Scientist: The target is a STAS/SEC14 domain-containing protein from Chondromyces.

Target sequence: MFLIKVDRIRALVLCTLWGRIELDEMRRFDTEFGDALTCLQGRNIRINADFRGLKPVAPQIAEILRRRQEHALDCGATKIAEVADSEVLSLQLTRIARESGADRITRRFPTDLAARVWLLDDQA

Starting minibinder: MKLTLEELRELQDKFLDFLDSVYKEYKENGKIPDDARETYRRYLKAIRDAAKANGREEIYDFARYLGDAVFGEVLDPDDYYELEREVEEQ

Modelled complex:
Amino acid sequence: MFLIKVDRIRALVLCTLWGRIELDEMRRFDTEFGDALTCLQGRNIRINADFRGLKPVAPQIAEILRRRQEHALDCGATKIAEVADSEVLSLQLTRIARESGADRITRRFPTDLAARVWLLDDQA
Amino acid sequence: MKLTLEELRELQDKFLDFLDSVYKEYKENGKIPDDARETYRRYLKAIRDAAKANGREEIYDFARYLGDAVFGEVLDPDDYYELEREVEEQ
Repeated sequence: MFLIKVDRIRALVLCTLWGRIELDEMRRFDTEFGDALTCLQGRNIRINADFRGLKPVAPQIAEILRRRQEHALDCGATKIAEVADSEVLSLQLTRIARESGADRITRRFPTDLAARVWLLDDQA
Repeated sequence: MKLTLEELRELQDKFLDFLDSVYKEYKENGKIPDDARETYRRYLKAIRDAAKANGREEIYDFARYLGDAVFGEVLDPDDYYELEREVEEQ
């Protein structure tokens, strides 16, 4: 399952993925997330990815995440906050971020609150 | 013992919990439980047998994929290659 919300005022993309996500559903996520990034291209994009309850993913789904992390960087993303509660999924996310280059802007948090505080901190 | 697809999914979830525990132990203590390799092989055999019985062999392939990710990270190369051989031979 997934949900995507866009805050155009803050250039913030909020996505939630959970359960055993299948490739068909992930392809719909892929399209909607890509449209959100394109819509915000050139802005100071910040992404909150809530993965609590998401099961570890198949290689094809991991590749979709990798490509969209590259796309996010290309569109101007500056912060990615991830929330995860699985050790195996966290290992997957760490490897995906290294492969996309998004590791330099990604932090993982145990709670949604901690993630949101870091994500909206405008200090530079 | 003949498992339904629902019971196979429950076995898969237990396997995921097991993998989580192995990686957590490695992160905290720099080593894995002494029985982790035997437990892993037993899970994979049970998942393989149940997946074949239900015509869902991709569930076994996925279990192998996740197991390789974890044990490839937490074992040195020689131990990992030996574990891989043991899994293939069972």

All structures and effects on binding here are computed predictions, not measurements.

What does the binder change Ala69Met do in the first round?

Colleague: Predicted affinity rises, so Met69 is kept. Alanine, in the binder's third helix, offers only a backbone hydrogen bond to the target's Arg95. Methionine retains it and packs against the target's Val88, Leu91, Gln92 and Arg95, probably filling space that alanine leaves empty. The binder's Tyr65 also gains a hydrogen bond to Gln92.

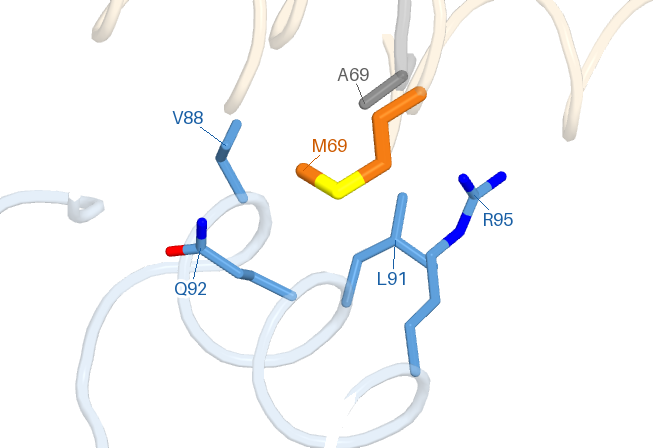
Ala69Met beside Val88, Leu91, Gln92 and Arg95, with the old side chain gray, the new one orange and target residues blue. Each close-up shows one of several predicted models, with close polar atoms joined by dashes; the discussion ignores those that don't recur across predictions.

Scientist: What about Arg9Leu, in the binder's first helix?

Colleague: Predicted affinity holds steady, and Arg9 stays. Leucine removes a positive charge near the target's Arg20 and makes a backbone hydrogen bond with it, while the binder's Gln12 also bonds to Arg20. Any repulsion apparently costs little.

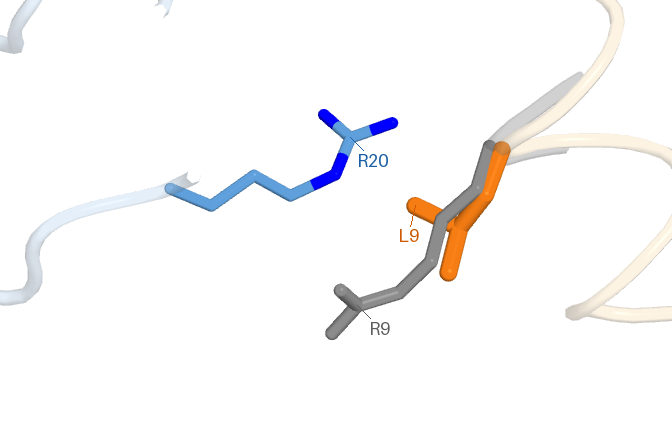
Arg9Leu beside the target's Arg20.

Scientist: And Leu19Phe, Lys27Glu and Tyr65Glu together?

Colleague: Predicted affinity falls sharply, and all three are dropped. The complex can't be modelled reliably, so the new contacts are unknown. Originally, Leu19 grazes the target's Val88, Lys27 forms a salt bridge with its Glu87, and Tyr65 contacts its Pro59 and Gln92. Reversing a charge and losing an aromatic ring could both hurt, but no single change can be blamed.

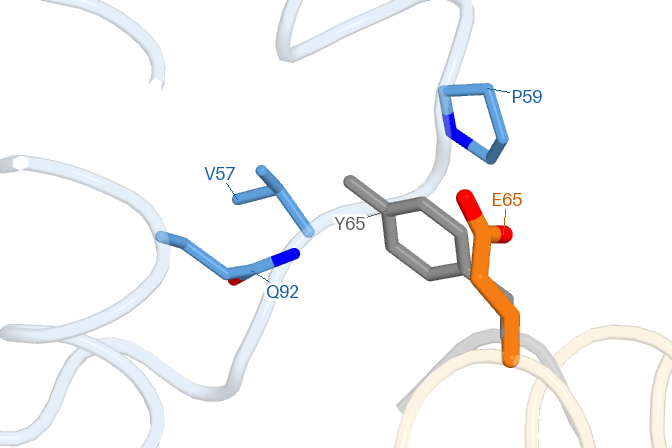
Tyr65Glu with the target's Val57, Pro59 and Gln92.

Scientist: How does Tyr23Leu fare, in the first helix?

Colleague: The calculation favors it, and Leu23 joins Met69 in the best design so far. Tyrosine rests against the target's Glu87 and Leu91, whereas leucine reaches Val88 as well. A compact, branched hydrocarbon seems to fit this largely hydrophobic patch more closely.

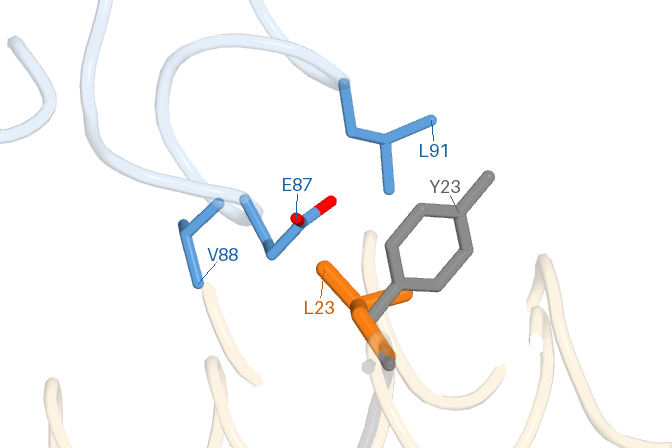
Tyr23Leu with the target's Glu87, Val88 and Leu91.

Scientist: What comes of Glu58Asp, in the third helix?

Colleague: Predicted affinity barely moves, so Glu58 remains. Neither acid makes lasting contact with the target. Elsewhere, the binder's Gln12 gains a hydrogen bond to the target's Arg20, and Met69 loses its bond to the target's Arg95.

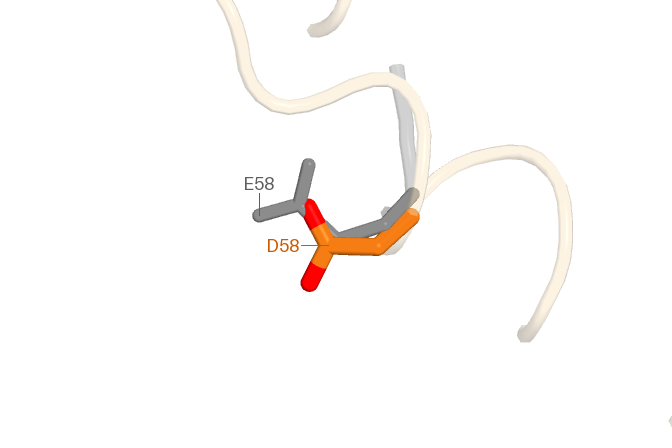
Glu58Asp, with no target residue close enough to draw.

Scientist: And Lys27Arg?

Colleague: The calculation has no preference, and Lys27 stays. Either positive side chain pairs with the target's Glu87. The binder's Met69 and Glu73 lose their polar links to the target's Arg95, without evident cost.

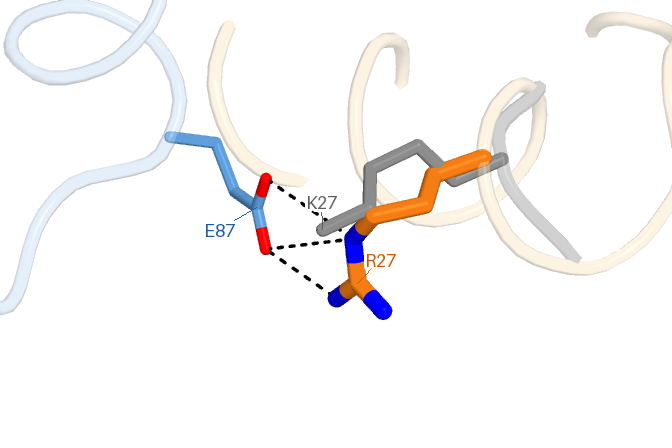
Lys27Arg beside the target's Glu87.

Scientist: What does Arg9Tyr do?

Colleague: It leaves predicted affinity about the same and isn't kept. In the best design so far, Arg9 has a backbone hydrogen bond with the target's Arg20. Tyrosine lies against that residue instead, and the binder's Gln12 bonds to it. Position 9 seems tolerant of quite different chemistry.

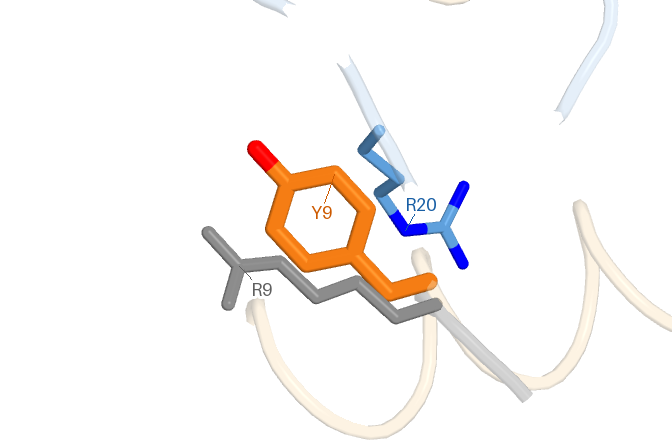
Arg9Tyr beside the target's Arg20.

Scientist: How about combining Asp13Glu, Leu16Arg and Glu73Ile?

Colleague: Predicted affinity decreases greatly, and the set is discarded. Glu13 retains aspartate's salt bridges to the target's Arg20 and Lys55. Arg16 still touches the target's Pro56 but brings a positive charge close to Lys55. Ile73 keeps contact with the target's Leu91 but loses the salt bridge to Arg95. The binder's Tyr65 and Met69 also lose hydrogen bonds. Poorer charge matching is a plausible cause, though this round can't separate the changes.

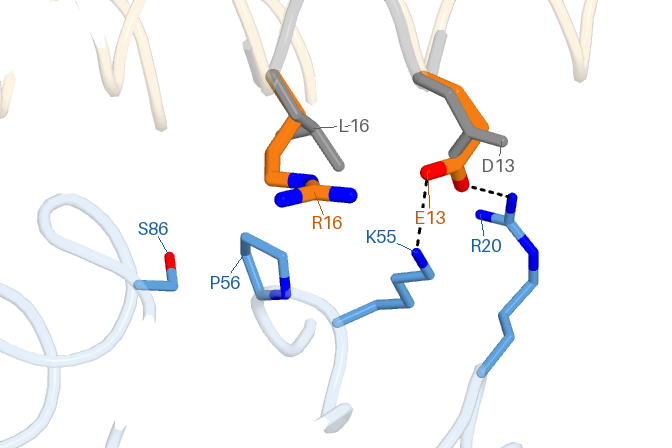
Leu16Arg and Asp13Glu with the target's Arg20, Lys55, Pro56 and Ser86.

Scientist: What happens with Asp13Gln?

Colleague: Predicted affinity is essentially unchanged, so Asp13 remains. Neutral glutamine trades the salt bridges to the target's Arg20 and Lys55 for a hydrogen bond to Lys55. A polar contact may be enough here.

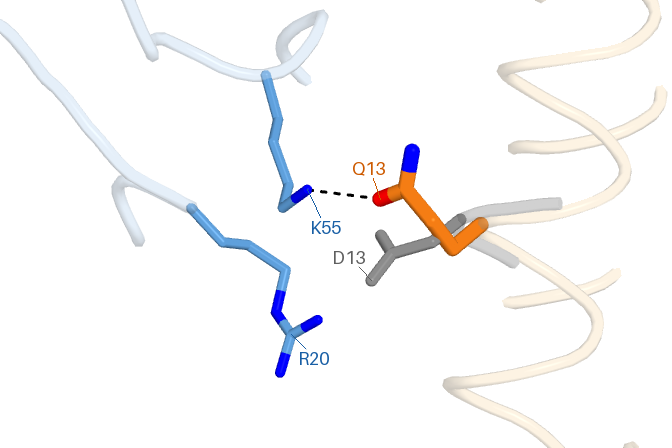
Asp13Gln with the target's Arg20 and Lys55.

Scientist: And Phe62Ile, in the third helix?

Colleague: It is neither favored nor disfavored by the calculation, and Phe62 stays. The ring covers the target's loop at Pro56, Val57 and Ala58, while isoleucine reaches only Ala58. The binder's Met69 also loses its backbone bond to the target's Arg95. The contacts don't explain why these losses cost so little.

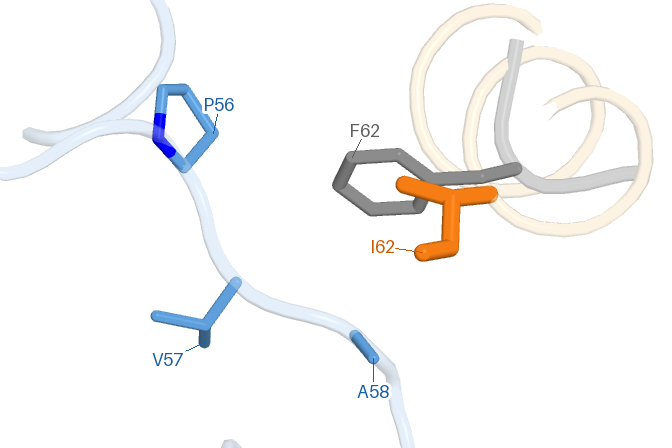
Phe62Ile with the target's Pro56, Val57 and Ala58.

Scientist: What does Gln12Glu bring, in the first helix?

Colleague: There is no real shift in predicted affinity, and it isn't adopted. Glutamine only brushes the target's Arg20, whereas glutamate forms a salt bridge with it. Water may compete for these charges, leaving little net gain.

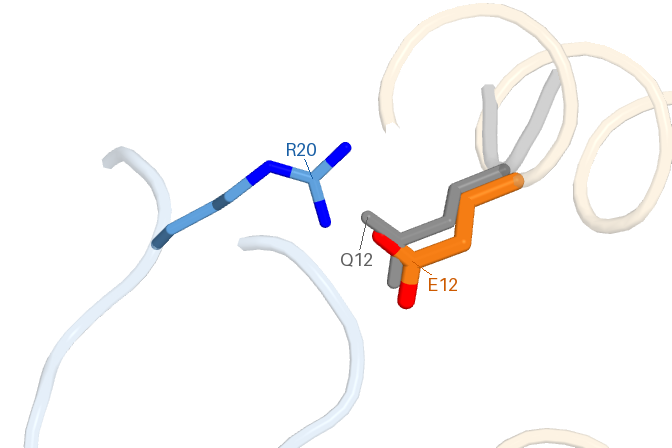
Gln12Glu beside the target's Arg20.

Scientist: And Leu19Met, Glu58Asp and Glu84Ser together?

Colleague: Predicted affinity stays level, so none is carried forward. Met19 settles against the target's Val88, which leucine hardly reaches. Binder positions 58 and 84, the latter in the fourth helix, make no sustained target contact before or after.

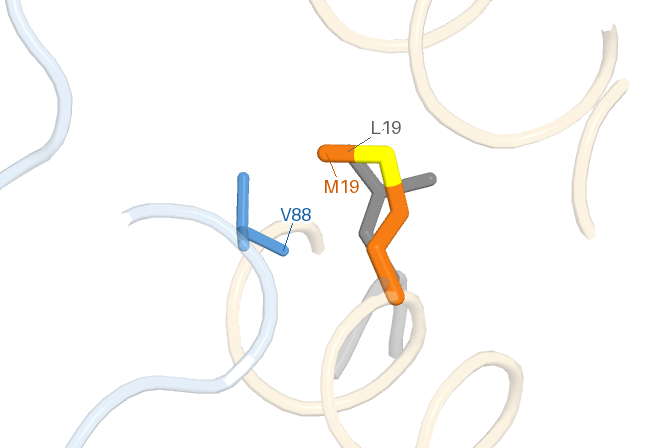
Leu19Met beside the target's Val88.

Scientist: What about Leu23Arg?

Colleague: The calculation strongly disfavors it, and Leu23 remains. Arginine touches the target's Glu87 and Leu91 but loses Val88, and forms no salt bridge with Glu87. Tyrosine misses Val88 too, so the size of this drop probably also reflects placing an unpaired charge against a hydrophobic surface.

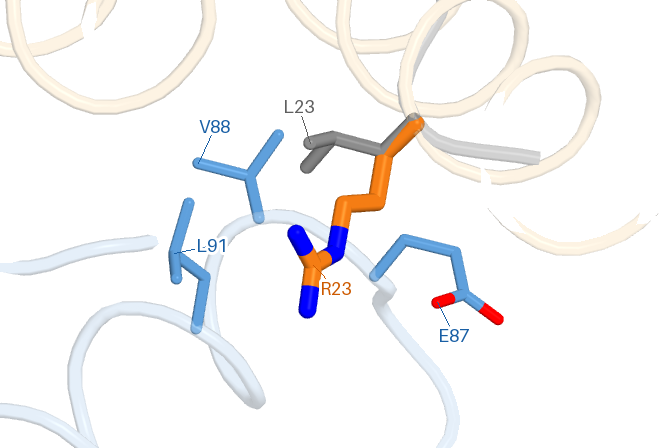
Leu23Arg with the target's Glu87, Val88 and Leu91.

Scientist: How does Asp20Asn fare, in the binder's first helix?

Colleague: Predicted affinity is much as before, and Asp20 stays. Both side chains hydrogen-bond to the target's Ser86 and the backbone of Glu87 and Val88. Asparagine adds packing against Val88, as does the binder's Leu16. Hydrogen bonding seems to matter more than charge here.

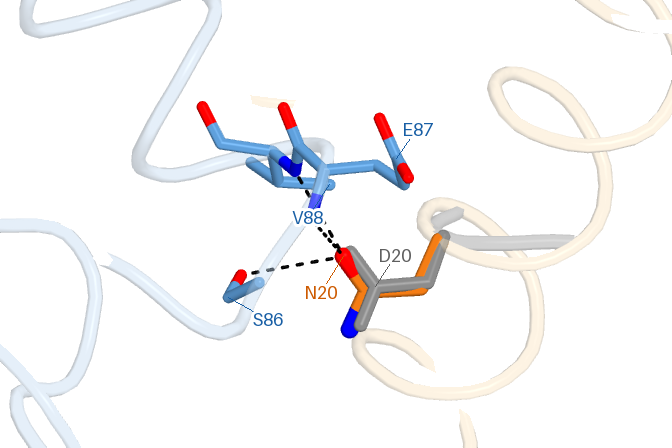
Asp20Asn with the target's Ser86, Glu87 and Val88.

Scientist: And Asp13Glu by itself?

Colleague: It makes little difference to predicted affinity and isn't kept. The longer acid preserves the salt bridges to the target's Arg20 and Lys55. That suggests the earlier combination suffers from Leu16Arg, Glu73Ile or both.

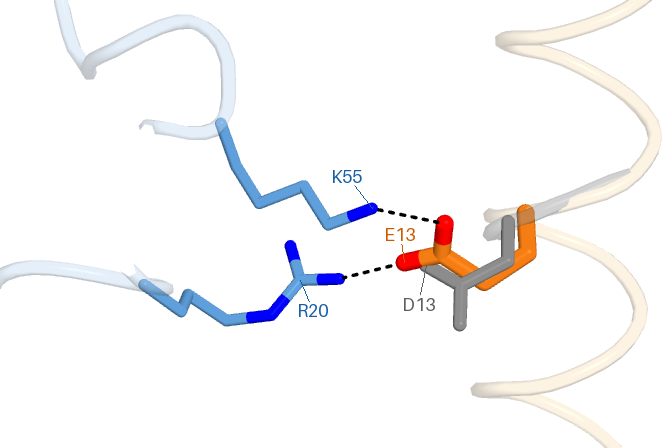
Asp13Glu with the target's Arg20 and Lys55.

Scientist: What does Phe62Met do?

Colleague: The calculation rates it about equal, so Phe62 stays. Flexible methionine covers the target's Pro56, Val57 and Ala58 just as the ring does, so aromatic character appears unnecessary.

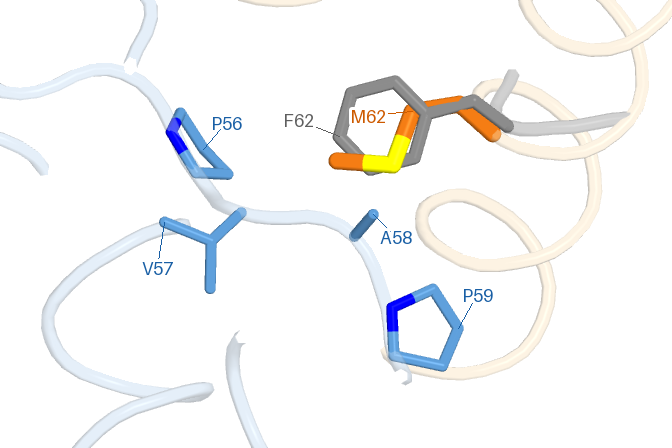
Phe62Met with the target's Pro56, Val57, Ala58 and Pro59.

Scientist: And Gln12Glu, Phe62Lys and Gly72Glu together?

Colleague: Predicted affinity increases, and all three enter the best design so far. Glu12 forms a salt bridge with the target's Arg20. Lys62 keeps contact with the target's Val57 and Ala58 and hydrogen-bonds to the backbone of Pro56, though its charge sits near Arg20. In the third helix, where glycine has no steady contact, Glu72 pairs with the target's Arg95. Gln12Glu alone is neutral, so the gain probably involves the other changes, but their shares are unknown.

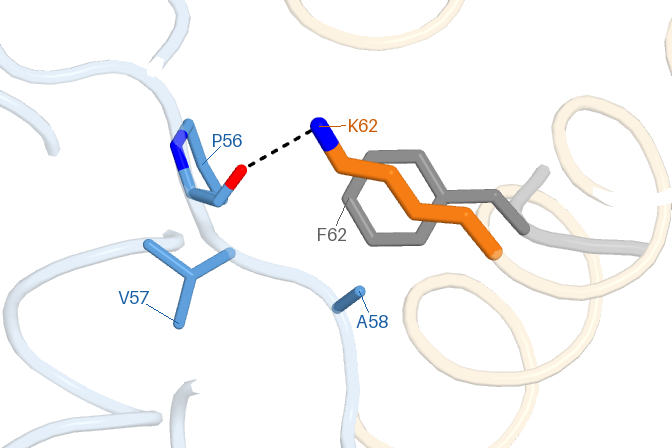
Phe62Lys with the target's Pro56, Val57 and Ala58.

Scientist: What about the binder's Asp20Glu?

Colleague: Predicted affinity hardly changes, and Asp20 is retained. Glutamate keeps the hydrogen bonds to the target's Ser86, Glu87 and Val88 and adds packing against them, while the binder's Tyr65 loses its bond to the target's Gln92. The extra length seems tolerated.

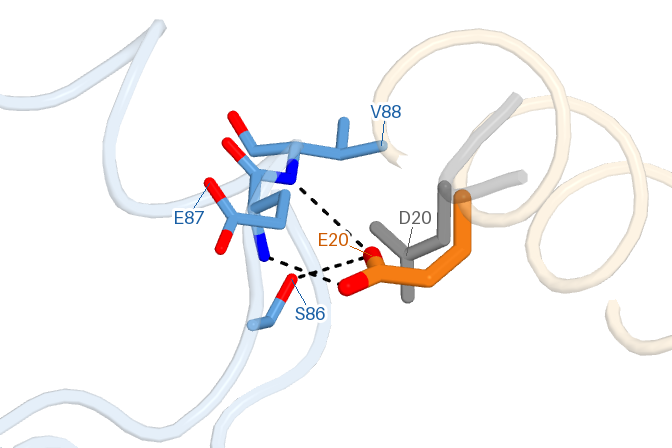
Asp20Glu with the target's Ser86, Glu87 and Val88.

Scientist: Which design is best overall?

Colleague: The one carrying Gln12Glu, Tyr23Leu, Phe62Lys, Ala69Met and Gly72Glu. Its predicted affinity is far above the starting design's, and its interface is modelled with confidence.

Final sequence: MKLTLEELRELEDKFLDFLDSVLKEYKENGKIPDDARETYRRYLKAIRDAAKANGREEIYDKARYLGDMVFEEVLDPDDYYELEREVEEQ

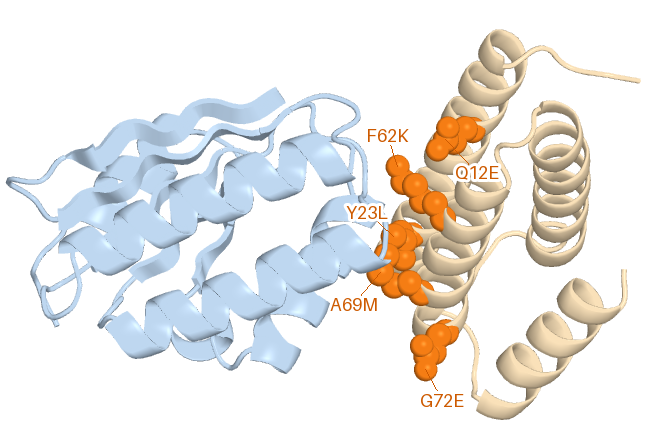
The final complex, with the target pale blue, the binder pale orange and side chains that differ from the start as orange spheres.

Scientist: So what does this target want from a binder?

Colleague: The predictions most clearly favor hydrophobic side chains against the target's helix around Val88 and Leu91: leucine at binder position 23 and methionine at 69. Binder Leu16, Leu66 and Tyr65 cover the target's Pro56 and Pro59, while position 62 accepts hydrophobic residues or, in combination, lysine.

Around that packing, the favored design places acids at 12 and 13 toward the target's Arg20 and Lys55, acids at 72 and 73 toward its Arg95, and a positive residue at 27 toward its Glu87. Binder position 20 suits a hydrogen-bond acceptor, whether aspartate, asparagine or glutamate. Positions 9 and 58 look tolerant, and 13 also accepts glutamine.

The predictions argue most directly against arginine at 23. With less certainty, because these changes come in groups, they also discourage a positive charge at 16, a bulky ring at 19, acids at 27 or 65, and losing the acid at 73.